# Reading a minibinder's interface with a bacterial DUF1398 protein

The target, a bacterial DUF1398 domain-containing protein: MISKNIQRAMLKANHVGAESKGFPYLAECLRQEGIVKNIWHLPSGDSFYFSETGSLVNPGNPLIGRVGPCPDFDQIALVQNIRANQAGKISFSEFLASLWKAGIIRYEVDFTTRQMSYFGAFDQVYQESYPSVAIDVSSTESF

The starting design, a 78-residue minibinder: MFDFFLEQLKENEDGVIIETSDEDAEDYLSQMYELGLYFSENGDYDEFKKEKAKKKRRLEKIGPVISVNALIYELFFQ

Co-folded model of the target and the binder:
Amino acid sequence: MISKNIQRAMLKANHVGAESKGFPYLAECLRQEGIVKNIWHLPSGDSFYFSETGSLVNPGNPLIGRVGPCPDFDQIALVQNIRANQAGKISFSEFLASLWKAGIIRYEVDFTTRQMSYFGAFDQVYQESYPSVAIDVSSTESF
Amino acid sequence: MFDFFLEQLKENEDGVIIETSDEDAEDYLSQMYELGLYFSENGDYDEFKKEKAKKKRRLEKIGPVISVNALIYELFFQ
């Protein structure tokens, strides 16, 4: 069950202090435990985790119908909002709203390629990578 | 504590998450994309929620349903 893989990833992340080290360390913990991709579909508010052994669907609260039609894709605003989120200046809920306001309908994190992809409604895409990191858990225990 | 990951899990409609196959999860995602396109022009929030709920119920019949709060408790407060 994928929830067990996620549980193991979170225990690993806590053990190695990944919260203070940043997102790339959490992402590597997820990858080591078999999580391959995370997707957010903003109109429906749903998120998805994919693994080699199945998927987890987290049904969320729709954004469609609350803020009007999908806005035009705005890459400048998108990048500003990504940086604000990375700096801890806005909450995750505020980040999701900011993505919709920048014309994003879906975003993905690919843990195997370390690539984050943000998609607009009409084949617009913005991509950036997060760095590779080393996590040595072989000396501490088996998971 | 992983506040940003915890915040992601808490972006949840009714306290449950669903475990399923990759194929069924992707099919549900495709259905949500179709609904988004249909409702983006003339739909409203309540009407979208009704149609989403129909698709979600079908998915819930297939996969095990897990309490989000139980998962969070096991991960972060044990």

The site combines a helical surface, including target Q7, M10, F23 and L26, with strands bearing W40, F48 and F50. Target S55 to V57 form a strand edge that leads into the loop around P59. The binder meets this site with four helices, a strand and its loops.

All structures and binding effects here come from computation, and none has been checked by experiment. Each design is compared with the baseline, the best design so far. Changes always refer to binder residues.

## The binder's first strand and its surroundings

Q: What does I17P, in the binder's first strand, do?

A: It brings a large predicted loss. The isoleucine rests against target L56 and N58, while proline keeps only L56. Binder Q8 and E11 also lose touch with target F92. Proline has a constrained backbone and no amide hydrogen, so it probably fits poorly in a strand that pairs with the target.

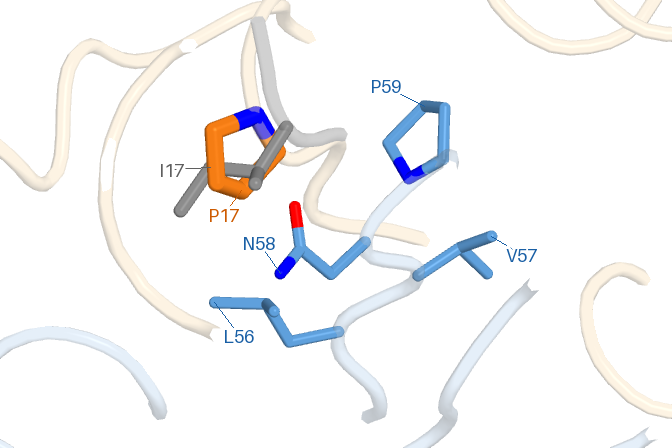
I17P beside target L56, V57, N58 and P59, with the old side chain in gray, the new one in orange and target residues in blue. Each close-up shows one of several predicted models, with close polar atoms joined by dashes; only those that persist from model to model count as bonds in the text.

Q: How do F4I in the first helix, E13L in the following loop and I66Y in the second strand fare together?

A: Predicted binding is much weaker. Binder position 4 leaves target F23 and L26 for F92, and L13 loses the backbone hydrogen bond to target P59. Y66 gains contact with target M1, evidently too little to compensate. No single change can be blamed.

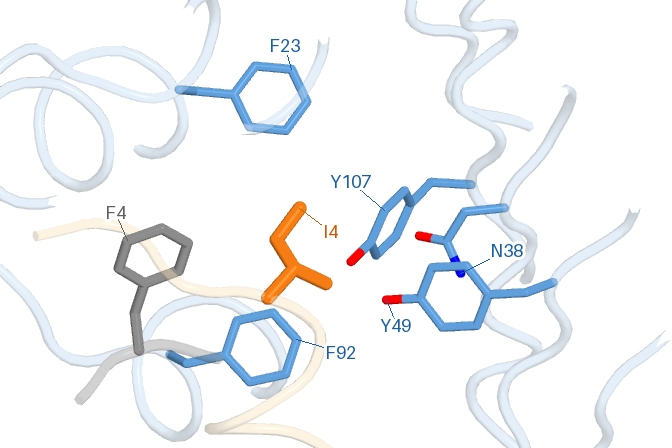
F4I, with the old binder laid onto the new pose, among target F23, N38, Y49, F92 and Y107.

Q: What about E26Q, K52R and L71K, in the second, third and fourth helices?

A: The predicted loss is large. Q26 still lies against target F50. R52 preserves the salt bridge to target D46 but drops the hydrogen bond to the backbone of target S44. K71 gives up the leucine's contact with target Q7. Either lost interaction may contribute.

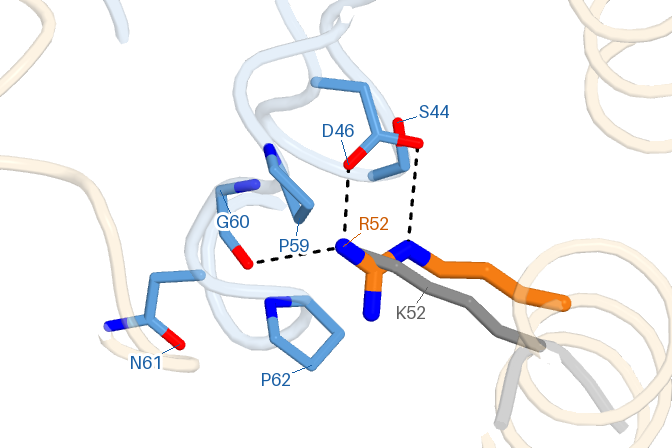
K52R near target S44, D46 and the loop from P59 to P62.

Q: What happens with N12W, in the loop before the first strand?

A: Predicted binding falls sharply. The asparagine hydrogen-bonds to target N58 and the backbone of P59, whereas tryptophan merely touches N58. Neighboring binder E11 also comes away from target W40, F92 and L96. A small polar side chain seems to hold this loop in a way that a bulky ring cannot.

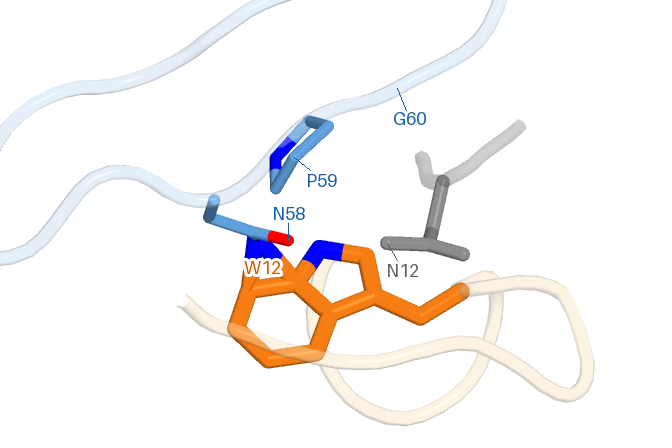
N12W next to target N58, P59 and G60.

Q: And V16I, in the first strand?

A: Predicted binding is about the same. Both side chains only graze target N58 and P59, so an extra carbon probably has little to work with. Binder Y33 picks up contacts with target H41 and R106 without apparent benefit, and the baseline keeps V16.

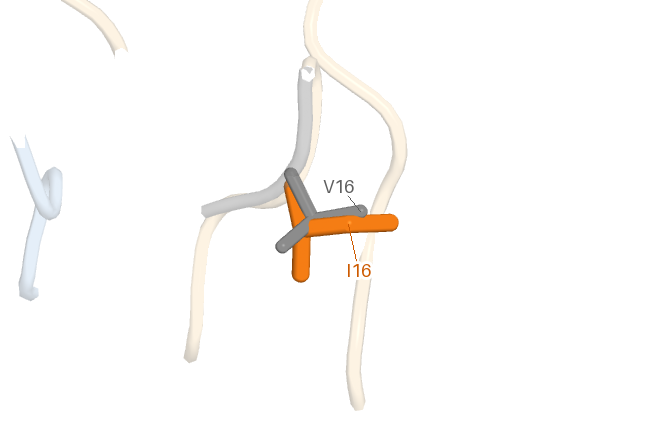
V16I, with no target residue near enough to be drawn.

## The middle helices

Q: What comes of M32Q and S40D in the second helix, with Y45R in the third?

A: The result is a large predicted loss, and the binder can no longer be placed reliably. In the baseline, M32 touches target S44, Y45 lies against target P62 and R66, and S40 skims the site. Arginine might repel target R66, but without a trustworthy structure that is a guess.

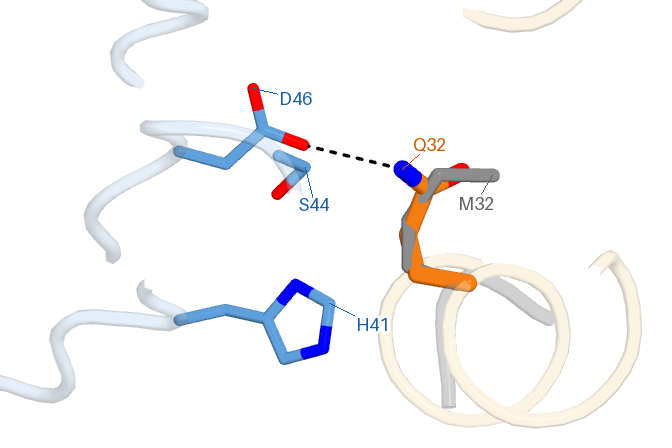
M32Q near target H41, S44 and D46.

## The first helix and its flanking loops

Q: Where do F5Q in the first helix, E11R in the loop and E19R in the strand lead?

A: They lead to much weaker predicted binding. F5 sits among target I6, M10, L26 and Y49, of which glutamine retains only M10. R11 abandons target W40, F92, S93 and L96 for N61 and L63. R19 loses the glutamate's hydrogen bonds to target S3, plausibly because arginine donates hydrogen bonds where an acceptor is needed. Their separate costs are unknown.

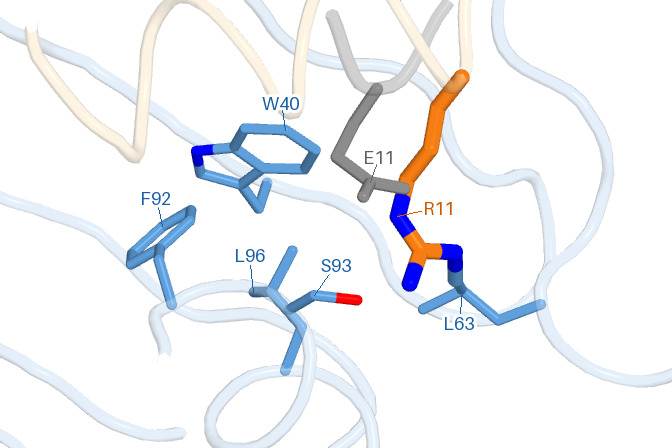
E11R with target W40, L63, F92, S93 and L96.

Q: How does the same region respond to F5D, E13Q and I17L?

A: A large loss is predicted. D5 hydrogen-bonds to target Y49 but gives up the nonpolar contacts, and a charge is probably costly in such greasy surroundings. Q13 loses the backbone bond to target P59, while L17 keeps the isoleucine's partners. Binder E11 again separates from target W40, F92 and L96.

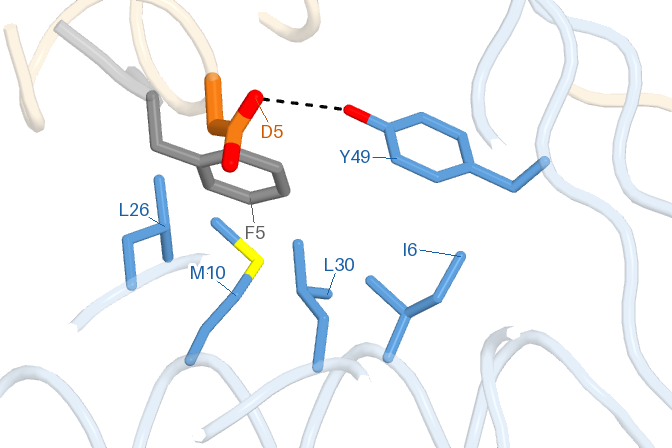
F5D among target I6, M10, L26, L30 and Y49.

Q: What follows from M1V at the binder's N-terminus, with N12T and E13F in the loop?

A: Predicted binding is far weaker. V1 loses the backbone hydrogen bond to target E19, T12 lacks the asparagine's bonds to target N58 and P59, and F13 makes no lasting contact. Polar anchors disappear on both sides of the first helix, which may loosen it.

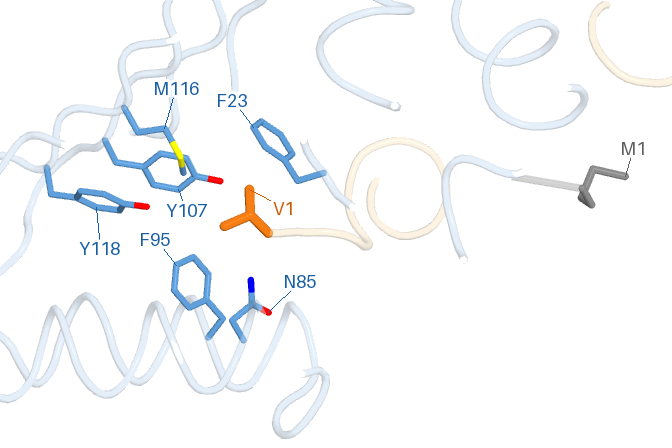
M1V, with the old binder laid onto the new pose, shown with target F23, N85, F95, Y107, M116 and Y118.

Q: What of F2Y and F4Y near the N-terminus, with L59M in the third helix?

A: Predicted binding is weaker. Y2 touches target E19 but loses the backbone bond to it, along with contacts to target A13 and N14. Y4 keeps target F23 and L26, adds F92 and hydrogen-bonds to Y107. M59 stays against target V57. Position 2 is a plausible source of the loss, though it is not tested alone.

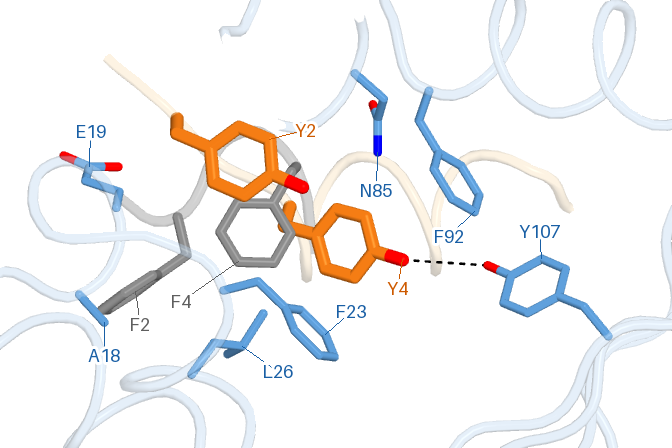
F4Y and F2Y near target E19, F23, L26, F92 and Y107.

## Around the target's N-terminal helix

Q: What does L71F do in the binder's fourth helix?

A: It gives a predicted gain. Leucine touches only target Q7, while phenylalanine spreads across target S3, I6 and Q7, and its backbone hydrogen-bonds to Q7. The broad ring probably covers this face of the helix more fully. L71F is carried into the baseline.

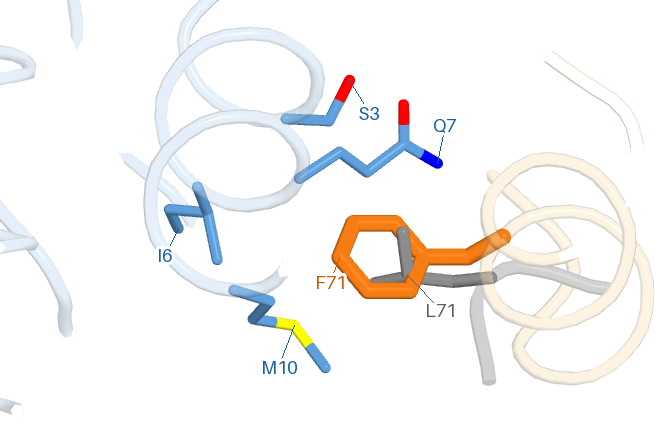
L71F against target S3, I6, Q7 and M10.

Q: With F71 in place, what is the effect of F4D in the first helix?

A: The prediction is weaker binding. The phenylalanine lies against target F23 and L26, but aspartate finds no stable partner. Binder E7 also loses its hold on target F92. As the only change, F4D suggests that this nonpolar patch prefers a ring to a short, charged group.

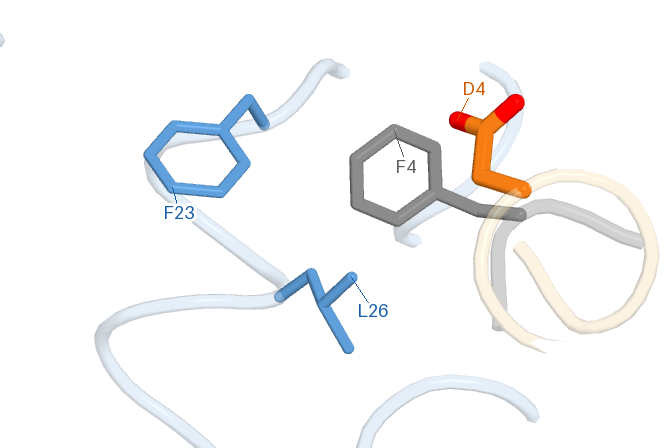
F4D opposite target F23 and L26.

Q: How do F5I, D22N and Y45E, one in each of the first three helices, fare?

A: Predicted binding is stronger. I5 trades target I6 and Y49 for L26 and L30 while keeping M10, so the contact stays hydrophobic. N22 leaves target F50, retains the hydrogen bond to S55 and adds one to the backbone of S51, perhaps through the donor group that aspartate lacks. E45 touches only target G65, where tyrosine also reached P62 and R66. The credit cannot be divided, and all three changes join the baseline.

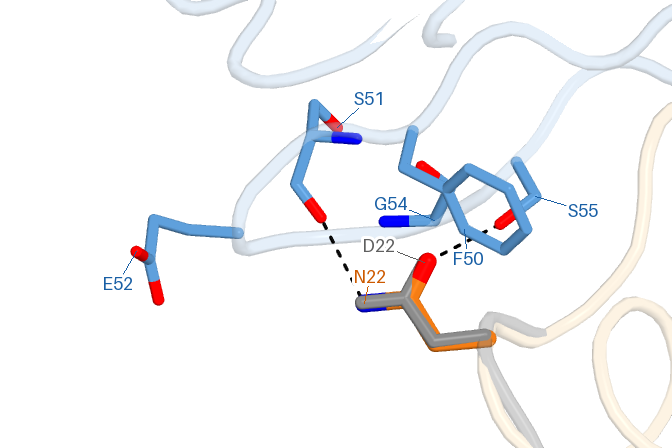
D22N beside target F50, S51, E52, G54 and S55.

Q: On this baseline, what comes of F4D with E13Q in the loop and I72L in the fourth helix?

A: There is a predicted loss. D4 touches target F92 instead of F23 and L26, and binder M1 shifts onto that vacated patch, giving up target N14 and E19. Q13 loses the backbone bond to target P59. Position 72 stays off the target either way. The outcome agrees with F4D alone, though E13Q may contribute.

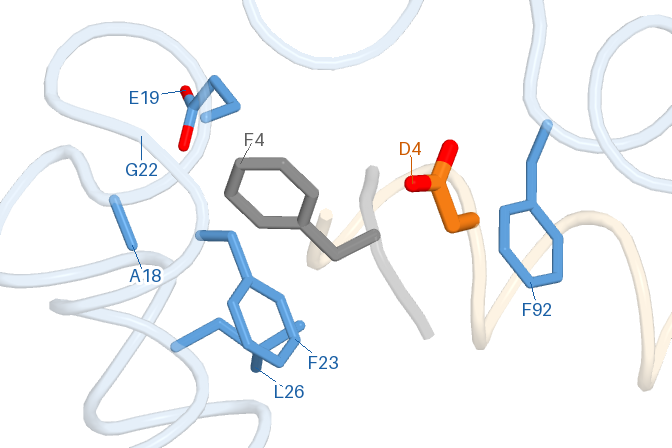
F4D with target E19, F23, L26 and F92.

Q: What happens with E13R in the loop, Y33F in the second helix and F71M in the fourth?

A: Predicted binding drops steeply. R13 loses the glutamate's contacts with target P59, G60 and N61. M71 keeps target I6 and Q7 but misses S3 and M10, which the ring reaches in this baseline. F33 still meets target I105, so suspicion falls mainly on the other two changes.

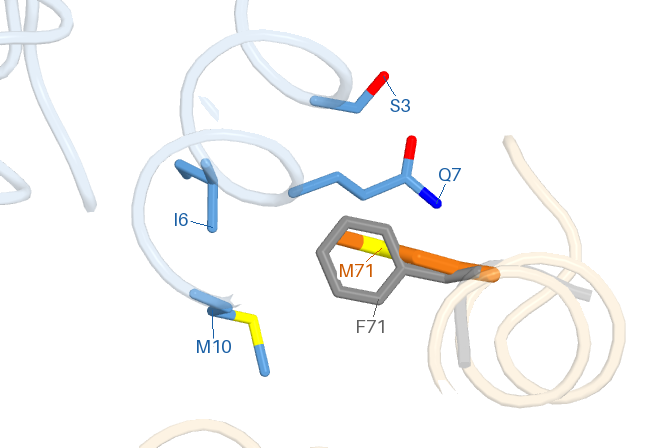
F71M beside target S3, I6, Q7 and M10.

Q: And if E7I in the first helix accompanies E13R and F71A?

A: The predicted loss is large. I7 stays against target F92, but R13 again detaches from the target loop, and A71 appears too short to reach the target helix. Binder M1 and F2 lose contacts too. Since E13R is also present, the cost of removing the ring cannot be isolated.

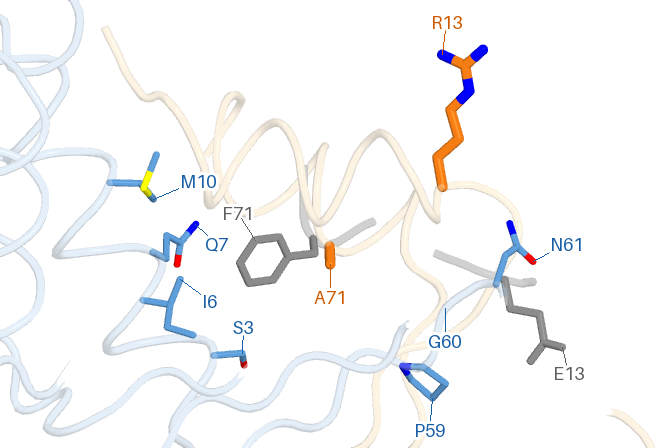
F71A and E13R with target S3, I6, Q7 and M10 and the loop from P59 to N61.

## What the target asks of a binder

The best design carries F5I, D22N, Y45E and L71F. Its predicted binding is much stronger than that of the start, and its interface is modelled with confidence.

Its sequence: MFDFILEQLKENEDGVIIETSNEDAEDYLSQMYELGLYFSENGDEDEFKKEKAKKKRRLEKIGPVISVNAFIYELFFQ

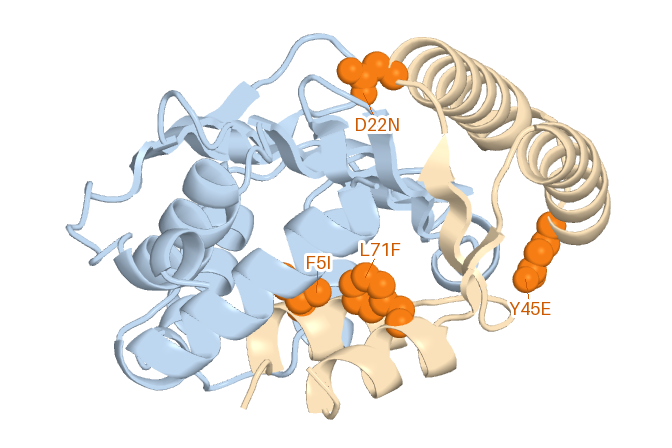
The whole final complex, with the target in pale blue, the binder in pale orange and side chains that differ from the start as orange spheres.

The predictions favor nonpolar cover on the target's helices: phenylalanine at binder position 71 across target S3, I6, Q7 and M10, phenylalanine at position 4 against target F23 and L26, and a hydrophobic residue at position 5 near target M10.

They also favor an intact strand pairing, with binder I18 and T20 bonded to the backbone of target V57 and S55. Around it, binder N12 needs a compact amide for target N58 and P59, binder E19 accepts hydrogen bonds from target S3, and binder N22 bonds to target S51 and S55. Binder E11 and E13 seem worth keeping: every replacement of E13 loses the backbone bond to target P59, although none is tested alone. Binder Y28, L29, F48 and K52 cover the region around target S44, D46 and F48, but their individual importance is unresolved.

The clearest things to avoid, as modelled, are proline at binder position 17, a bulky ring at 12 and aspartate at 4. With less certainty, the predictions also disfavor polar residues at 5, arginine at 11, 13 or 19, and giving up the ring at 71.